Mutating a nanobody against a helix-turn-helix protein

The target is a helix-turn-helix DNA binding domain protein from unclassified Zierdtviridae.

Target sequence: MATTAALDARMADLTATADKYGWTVTRMGRMLLCERDGDHIGIDVSASTGTVTTATRERAGSGGYRTALTRCERDDVTGKPVPKLDTVRGWLAERR

Starting nanobody, numbered sequentially rather than by an antibody scheme: EVQLVESGGGLVQAGGSLRLSCVASGITSLSTNMAWYRQPPGNERDWVATIFGSLPFYADSVKGRFTVSRDNAKNTLYLQMNSLEPEDTATYYCWDAKRKIWGQGTLVTVSS

Here is the predicted structure of the unmutated complex.
Amino acid sequence: MATTAALDARMADLTATADKYGWTVTRMGRMLLCERDGDHIGIDVSASTGTVTTATRERAGSGGYRTALTRCERDDVTGKPVPKLDTVRGWLAERR
Amino acid sequence: EVQLVESGGGLVQAGGSLRLSCVASGITSLSTNMAWYRQPPGNERDWVATIFGSLPFYADSVKGRFTVSRDNAKNTLYLQMNSLEPEDTATYYCWDAKRKIWGQGTLVTVSS
Repeated sequence: MATTAALDARMADLTATADKYGWTVTRMGRMLLCERDGDHIGIDVSASTGTVTTATRERAGSGGYRTALTRCERDDVTGKPVPKLDTVRGWLAERR
Repeated sequence: EVQLVESGGGLVQAGGSLRLSCVASGITSLSTNMAWYRQPPGNERDWVATIFGSLPFYADSVKGRFTVSRDNAKNTLYLQMNSLEPEDTATYYCWDAKRKIWGQGTLVTVSS
């Protein structure tokens, strides 16, 4: 799988964030797999641009319910799209 | 000793389906991070799919055609392969990412 400087920089940034909040992190090419207390987050990053393309999460105890981030969420106050990176950072920073 | 044993490979015509199984022995539970890889003849092993907890992830070449799943009660990882193409011909391997062990492989041959 090809990598670029943008991809590697994004991966390092996300790994540092995940480490800060106590996640166990595994890099798999352009994916970052984060596990904490039975919670799972998978993050896909574009090899060419370093942008987050998709992410999915499963919370411990949810019975396998999955949340997929395939489009940007919208800010409830401003109505503007929230960058996927910011949403993923929020998932990583959630209290345990 | 922990072993992974794949099965379900065989010869199938293009457009057909196969289900691969990977049974883990010598353990009480599958690792949270399990994967399928494949090695086409004369080539390196390529990642196919990962199941991480219950979250599935796929290589672009198999998205929409392959489904990875797990049955923790049976310590078994599955790969459902639909709409098979000749380019899917390979030896398919089960991978336990935590224990860093491979299965022996099961051969899938897709004829046109």

Every structure and binding outcome here comes from computation rather than from experiment.

In the computational model, does Thr32Asp in the binder's CDR1 tighten or loosen the complex?

Prediction: It tightens the complex. Thr32 hydrogen bonds to target His40, and aspartate keeps that bond while bringing a negative charge close to target Glu35. A carboxylate may be a better partner for the histidine, but like charges repel, so the contacts do not fully explain the gain. This mutant becomes the parent, the design on which further mutations are made and judged.

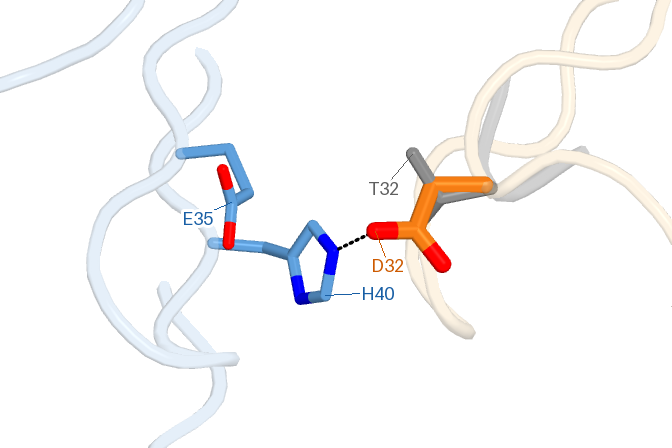
Thr32Asp beside target Glu35 and His40, with the old side chain gray, the new one orange and target residues blue. Each close-up shows one of several predicted models, with close polar atoms joined by dashes; some don't hold up in repeat predictions, and the text doesn't count them.

Does pairing Gly53Tyr with Phe57Tyr, both in CDR2, help or hurt predicted binding, or is it neutral?

Prediction: It hurts badly. Gly53 only grazes target His40 and Glu58, whereas Tyr53 rests against His40. Tyr57 keeps the phenylalanine's contacts with target Met31 and Leu33 but loses Gly42. Elsewhere, binder Asp32 loses its hydrogen bond and binder Thr50 leaves target Met28. This mutant alone cannot divide the blame, and the parent stays.

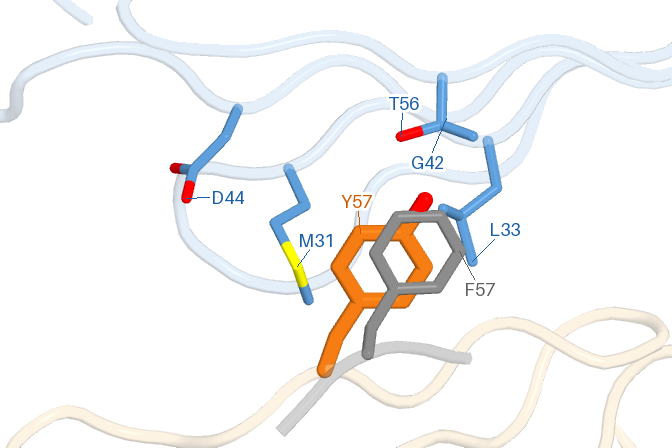
Phe57Tyr among target Met31, Leu33, Gly42, Asp44 and Thr56.

Does Asp32Gln hurt the nanobody's modelled binding?

Prediction: Yes, it hurts. Glutamine removes the like charge near target Glu35, but it also gives up the hydrogen bond to target His40 and hardly meets that residue. The longer side chain probably fits this spot less well, so the parent keeps Asp32.

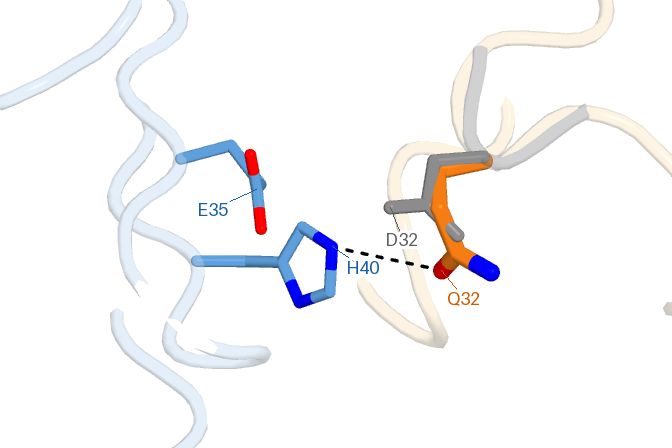
Asp32Gln next to target Glu35 and His40.

Does Gly53Tyr on its own make for a better or a worse binder in the model?

Prediction: A far worse binder. Where glycine made only glancing contact, the ring lies against target Glu35 and His40. Binder Asp32 again loses its bond to His40, and binder Trp47 comes away from target Met28. The loop may need glycine's small size or its backbone freedom. Gly53Tyr is dropped, and since it can cause a large loss unaided, the effect of Phe57Tyr remains unknown.

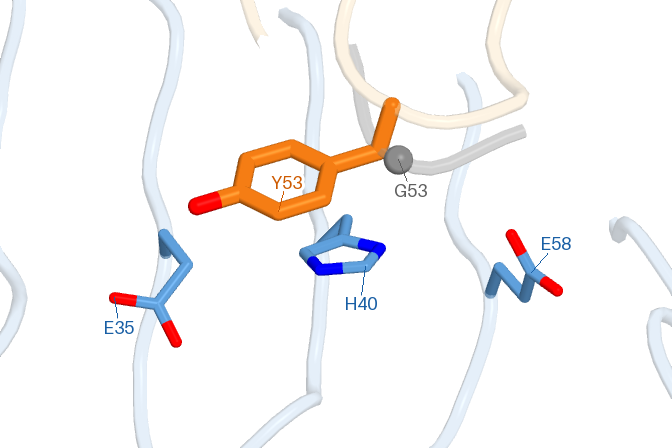
Gly53Tyr with target Glu35, His40 and Glu58.

If the parent acquires Asn33Val in CDR1, which way is binding expected to move?

Prediction: Probably nowhere; it stays about level. Asn33 just brushes target Thr26 and Leu33, while valine settles against Leu33. Binder Tyr37 takes over from Trp47 in contacting target Met28, and binder Ser54 loses a backbone hydrogen bond to target Glu58. The gains and losses may cancel, and the parent is unchanged.

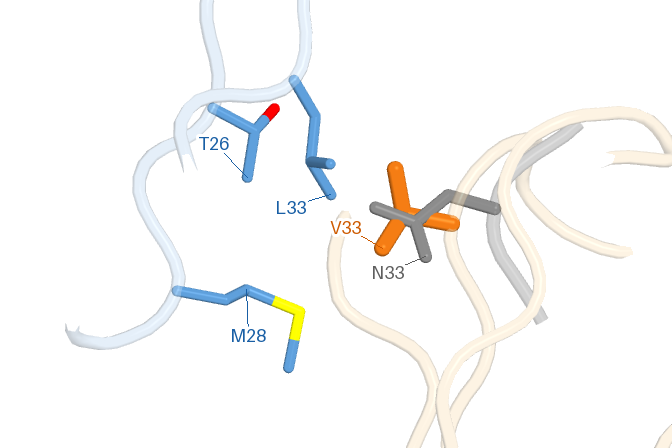
Asn33Val near target Thr26, Met28 and Leu33.

Could Asp32Leu together with Pro56Ile give the binder a tighter predicted hold?

Prediction: No, a much looser one. In the parent, Asp32 hydrogen bonds to target His40, and Pro56 in CDR2 leans on target Arg66. The mutant cannot be placed reliably on the target, so there are no new contacts to read. Losing a polar group or losing proline's rigidity could each matter. Neither mutation is kept.

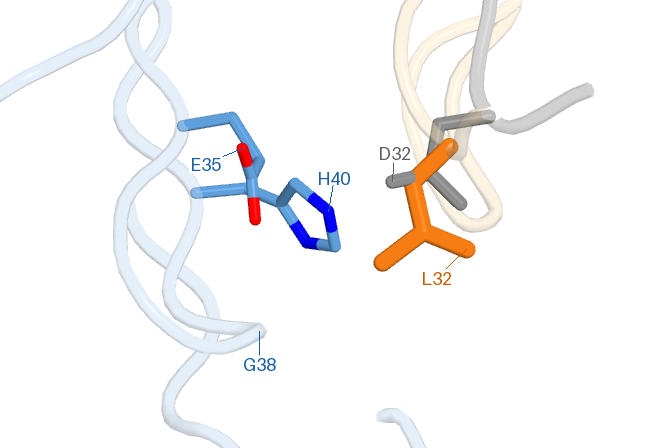
Asp32Leu with target Glu35, Gly38 and His40.

In the model, does combining Asn33Val with Phe52Leu tighten or loosen the complex?

Prediction: It tightens the complex. Phe52 in CDR2 covers target Leu33, Cys34, Glu35 and His40. The smaller leucine keeps Leu33 and His40, lets go of the others and reaches target Ile41. Binder Val33 now sits against both Thr26 and Leu33 of the target, and binder Asp32 nestles against target Glu35 and His40.

Asn33Val alone was about neutral, so Phe52Leu appears to make the difference, perhaps by letting its neighbours fit closer to the target's strands. Whether it needs the valine is untested. Both mutations pass into the new parent.

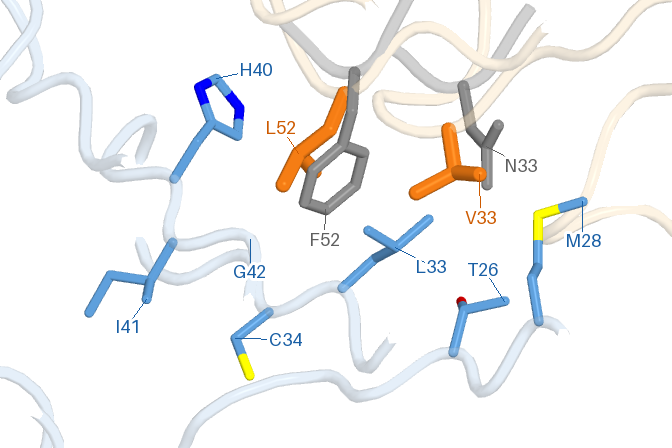
Phe52Leu and Asn33Val with target residues including Thr26, Leu33, His40 and Ile41.

How does Leu55Tyr in CDR2 rate for predicted binding: helpful, harmful or neutral?

Prediction: Very harmful. Leu55 lies among target His40, Thr56, Arg57, Glu58 and Arg66. Tyrosine retains only Thr56 and picks up target Ala68, while the binder shifts position and its Asp32 loses the bond to His40. The ring probably cannot fit where the branched leucine does. Leu55 stays.

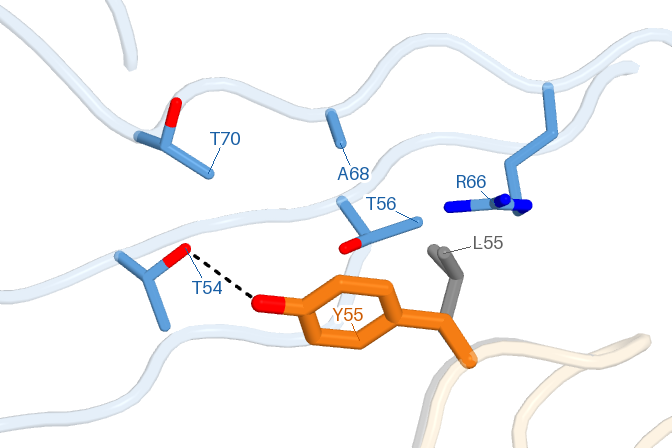
Leu55Tyr near target Thr56, Arg66 and Ala68, with the old binder laid onto the new pose.

Does Leu52His hurt computed binding?

Prediction: Yes, severely. Histidine still touches target Leu33 and His40, but trades target Ile41 for Cys34, and binder Asp32 loses its snug fit against target Glu35 and His40. A polar ring seems a poor substitute for leucine on this partly hydrophobic patch, and the parent stands.

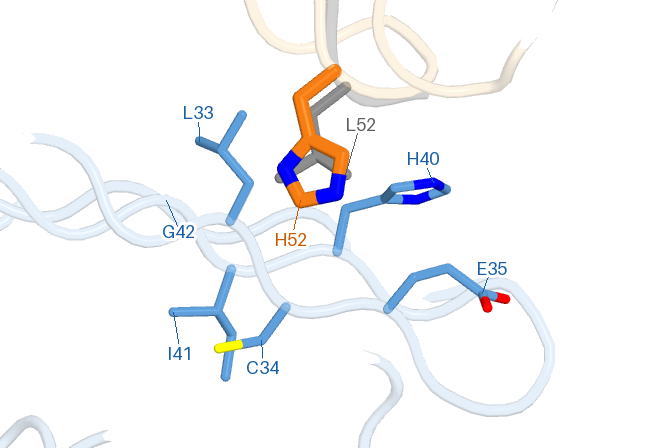
Leu52His among target Leu33, Cys34, His40 and Ile41.

Would Phe57Val turn the parent into a better or a worse predicted binder?

Prediction: A much worse one. Phe57 spans target Met31, Leu33 and Gly42, where the glycine's lack of a side chain should leave room for a broad ring. Valine is hydrophobic too, but may be too short to cover that surface. The model finds no dependable arrangement of the complex to check this against. Phe57 is retained.

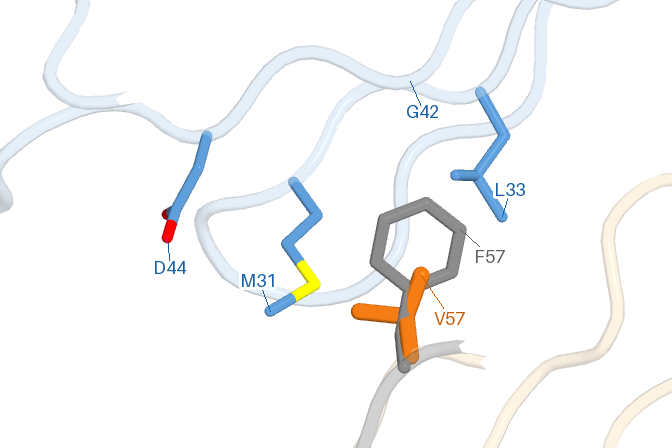
Phe57Val with target Met31, Leu33, Gly42 and Asp44.

Suppose the parent gains Ser54Trp in CDR2: in which direction does modelled binding go?

Prediction: Sharply downward, most likely. Ser54 hydrogen bonds to target Glu58 and makes a backbone hydrogen bond with target Arg66. Tryptophan preserves the backbone bond but merely presses against Glu58. Covering a carboxylate while removing its bonding partner is a plausible cost, and the parent keeps its serine.

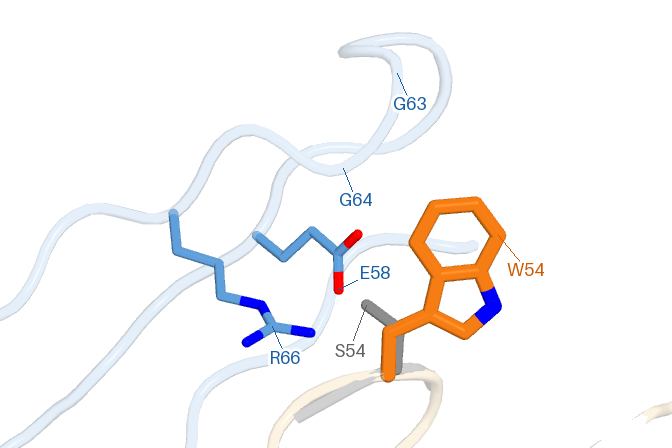
Ser54Trp beside target Glu58, Gly63, Gly64 and Arg66.

Could Ala35Tyr, at the end of CDR1, give the binder a firmer hold in the model?

Prediction: No, a far looser hold. Ala35 scarcely reaches target Met28. Tyrosine makes full contact with it, and binder Asp60 gains a salt bridge to target Arg30. However, binder Val33 loses target Thr26 and Leu33, which suggests that the large ring props this part of the interface open. The mutation is discarded.

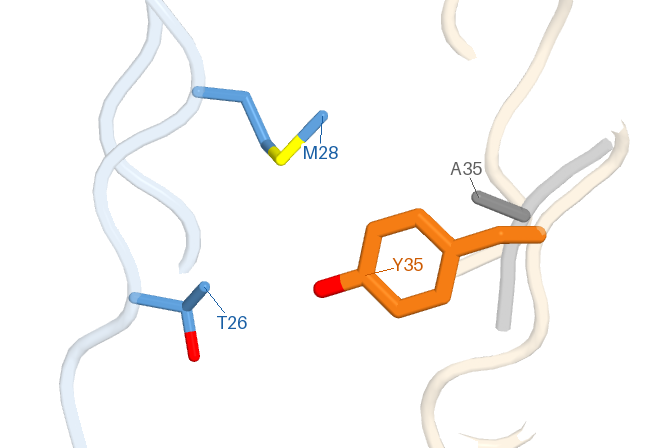
Ala35Tyr near target Thr26 and Met28.

Does Leu52Tyr tighten or loosen the computed complex?

Prediction: It loosens it greatly. No trustworthy placement emerges to show what replaces leucine's contacts with target Leu33, His40 and Ile41. Phenylalanine was accommodated here in earlier parents, so a ring alone is an incomplete explanation. The added hydroxyl, or a ring combined with binder Val33, may be the difficulty. Leu52 remains.

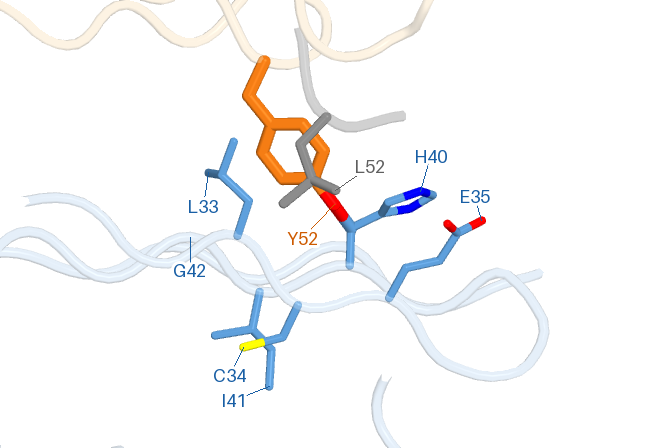
Leu52Tyr with target Leu33, Glu35, His40 and Ile41.

Do Leu55Gln and the CDR3 mutation Ala97Thr together make a better or a worse binder in the model?

Prediction: A far worse binder. Of leucine's broad set of target contacts, glutamine keeps just Thr56. Ala97 only skims target Thr26, whereas Thr97 lies against target Met28. The binder shifts and its Asp32 loses the bond to target His40, as happened with Leu55Tyr. That resemblance casts suspicion on position 55, though this pair cannot separate the two effects. Neither is carried forward.

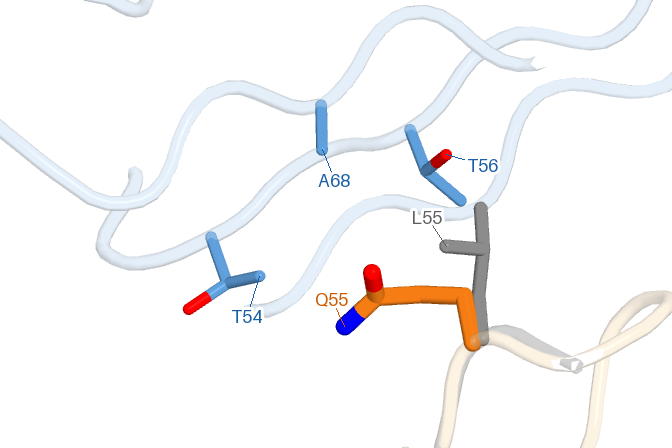
Leu55Gln near target Thr54, Thr56 and Ala68, with the old binder laid onto the new pose.

Is Leu52Asn expected to hurt binding?

Prediction: Yes, by a wide margin. Asparagine stays against target Leu33 and His40 and even adds hydrogen bonds to the backbone of target Cys34 and Ile41, so the contacts alone do not explain the loss. Stripping water from an amide may cost more than those bonds repay, which would fit the poor results of histidine and tyrosine here. The parent keeps leucine.

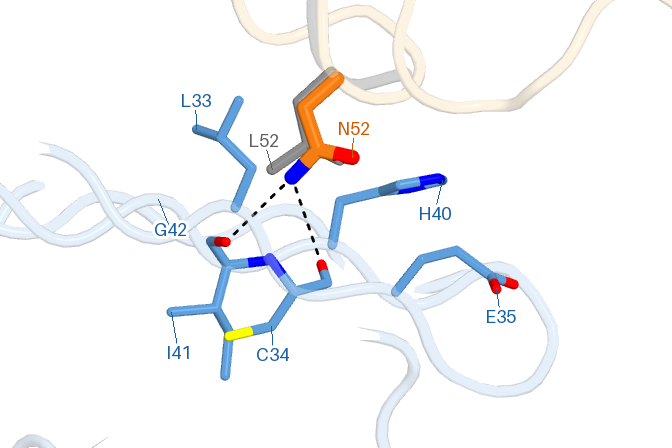
Leu52Asn among target Leu33, Cys34, His40 and Ile41.

Taken alone, does Ala97Thr help predicted binding, hurt it or leave it level?

Prediction: It hurts. Like alanine, threonine makes only faint contact with target Thr26, and it adds an equally faint one with target Met28. Binder Val33 loses its contact with Thr26, perhaps through crowding. The loss is smaller than for the pair with Leu55Gln, suggesting that the glutamine did harm of its own. Ala97 stays.

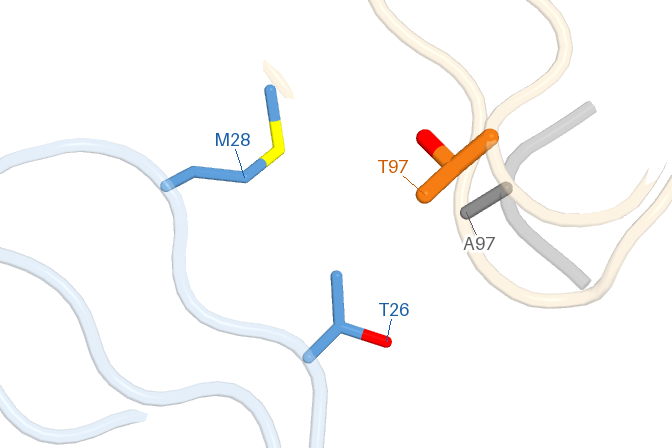
Ala97Thr beside target Thr26 and Met28.

Could Asp32Thr, a return to the starting residue, give a tighter modelled hold?

Prediction: Yes, a tighter hold. Threonine gives up aspartate's contact and hydrogen bond with target His40, but still rests against target Glu35, now without a like charge. This reverses the earlier preference. One reading is that Asn33Val and Phe52Leu press binder position 32 against Glu35, so that repulsion comes to outweigh the bond. The mutation is kept.

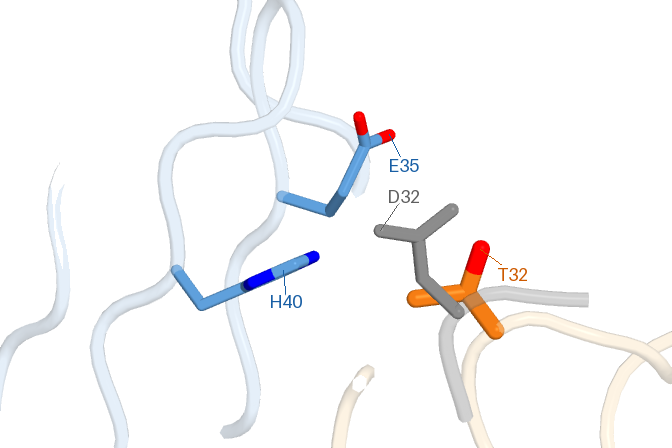
Asp32Thr next to target Glu35 and His40.

In the model, do Thr50Asp and Leu52Phe, both in CDR2, tighten or loosen the complex?

Prediction: They loosen it drastically. In the parent, Thr50 touches target Met28, and Leu52 meets target Leu33, His40 and Ile41. The mutant has no reliably modelled position. A charge beside the methionine could be costly, and restoring phenylalanine undoes part of an earlier gain, but their shares are unknown. Both are left behind.

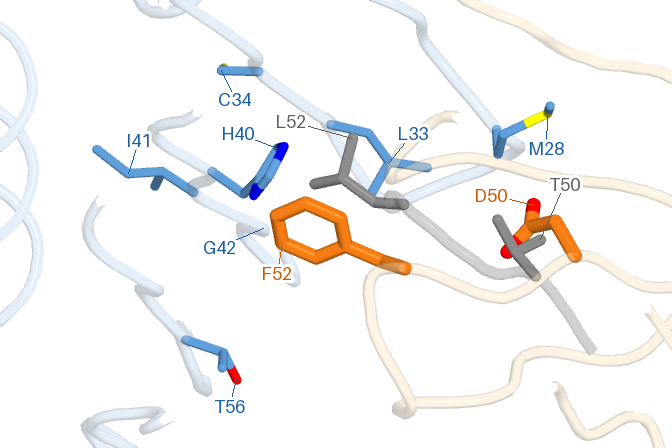
Leu52Phe and Thr50Asp with target residues including Met28, Leu33, His40 and Ile41.

The best design overall is the parent produced by Asp32Thr. With position 32 back at threonine, it differs from the start only by Asn33Val and Phe52Leu. It is predicted to bind far better than the starting nanobody, and its interface is modelled with confidence.

Final sequence: EVQLVESGGGLVQAGGSLRLSCVASGITSLSTVMAWYRQPPGNERDWVATILGSLPFYADSVKGRFTVSRDNAKNTLYLQMNSLEPEDTATYYCWDAKRKIWGQGTLVTVSS

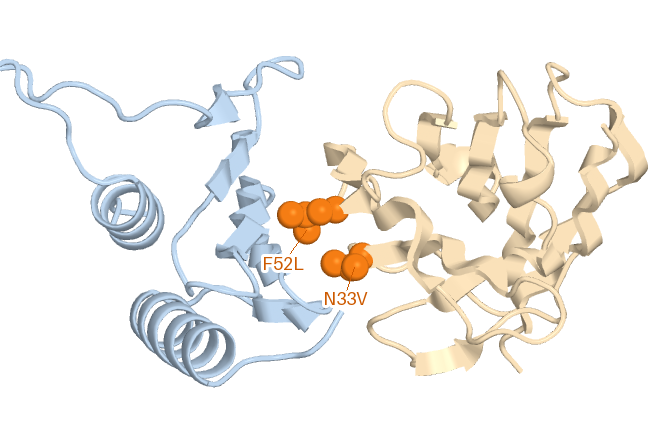
The final complex, with the target pale blue, the binder pale orange and the side chains changed by Asn33Val and Phe52Leu as orange spheres.

The predictions favor a binder whose CDR2 lays well-fitted hydrophobic side chains across the target's strands. That means leucine at 52 against target Leu33, His40 and Ile41, leucine at 55 among target His40, Thr56, Glu58 and Arg66, and phenylalanine at 57 over target Met31, Leu33 and Gly42. At binder position 54, they favor a small hydrogen bond donor, serine, facing target Glu58.

Around that core, the preferred design has Val33 against target Thr26 and Leu33 and, once Val33 and Leu52 are in place, an uncharged Thr32 beside target Glu35. Binder Thr50 and framework Tyr37 cover target Met28, while framework Trp47 meets target Met31.

The predictions argue against polar side chains at binder position 52, bulky rings at 35, 53, 54 and 55, shrinking Phe57 to valine, and enlarging Ala97 to threonine. Several mutants gain contacts or hydrogen bonds and still lose predicted affinity, so judge each new contact by what it displaces, and revisit earlier choices when their neighbours change.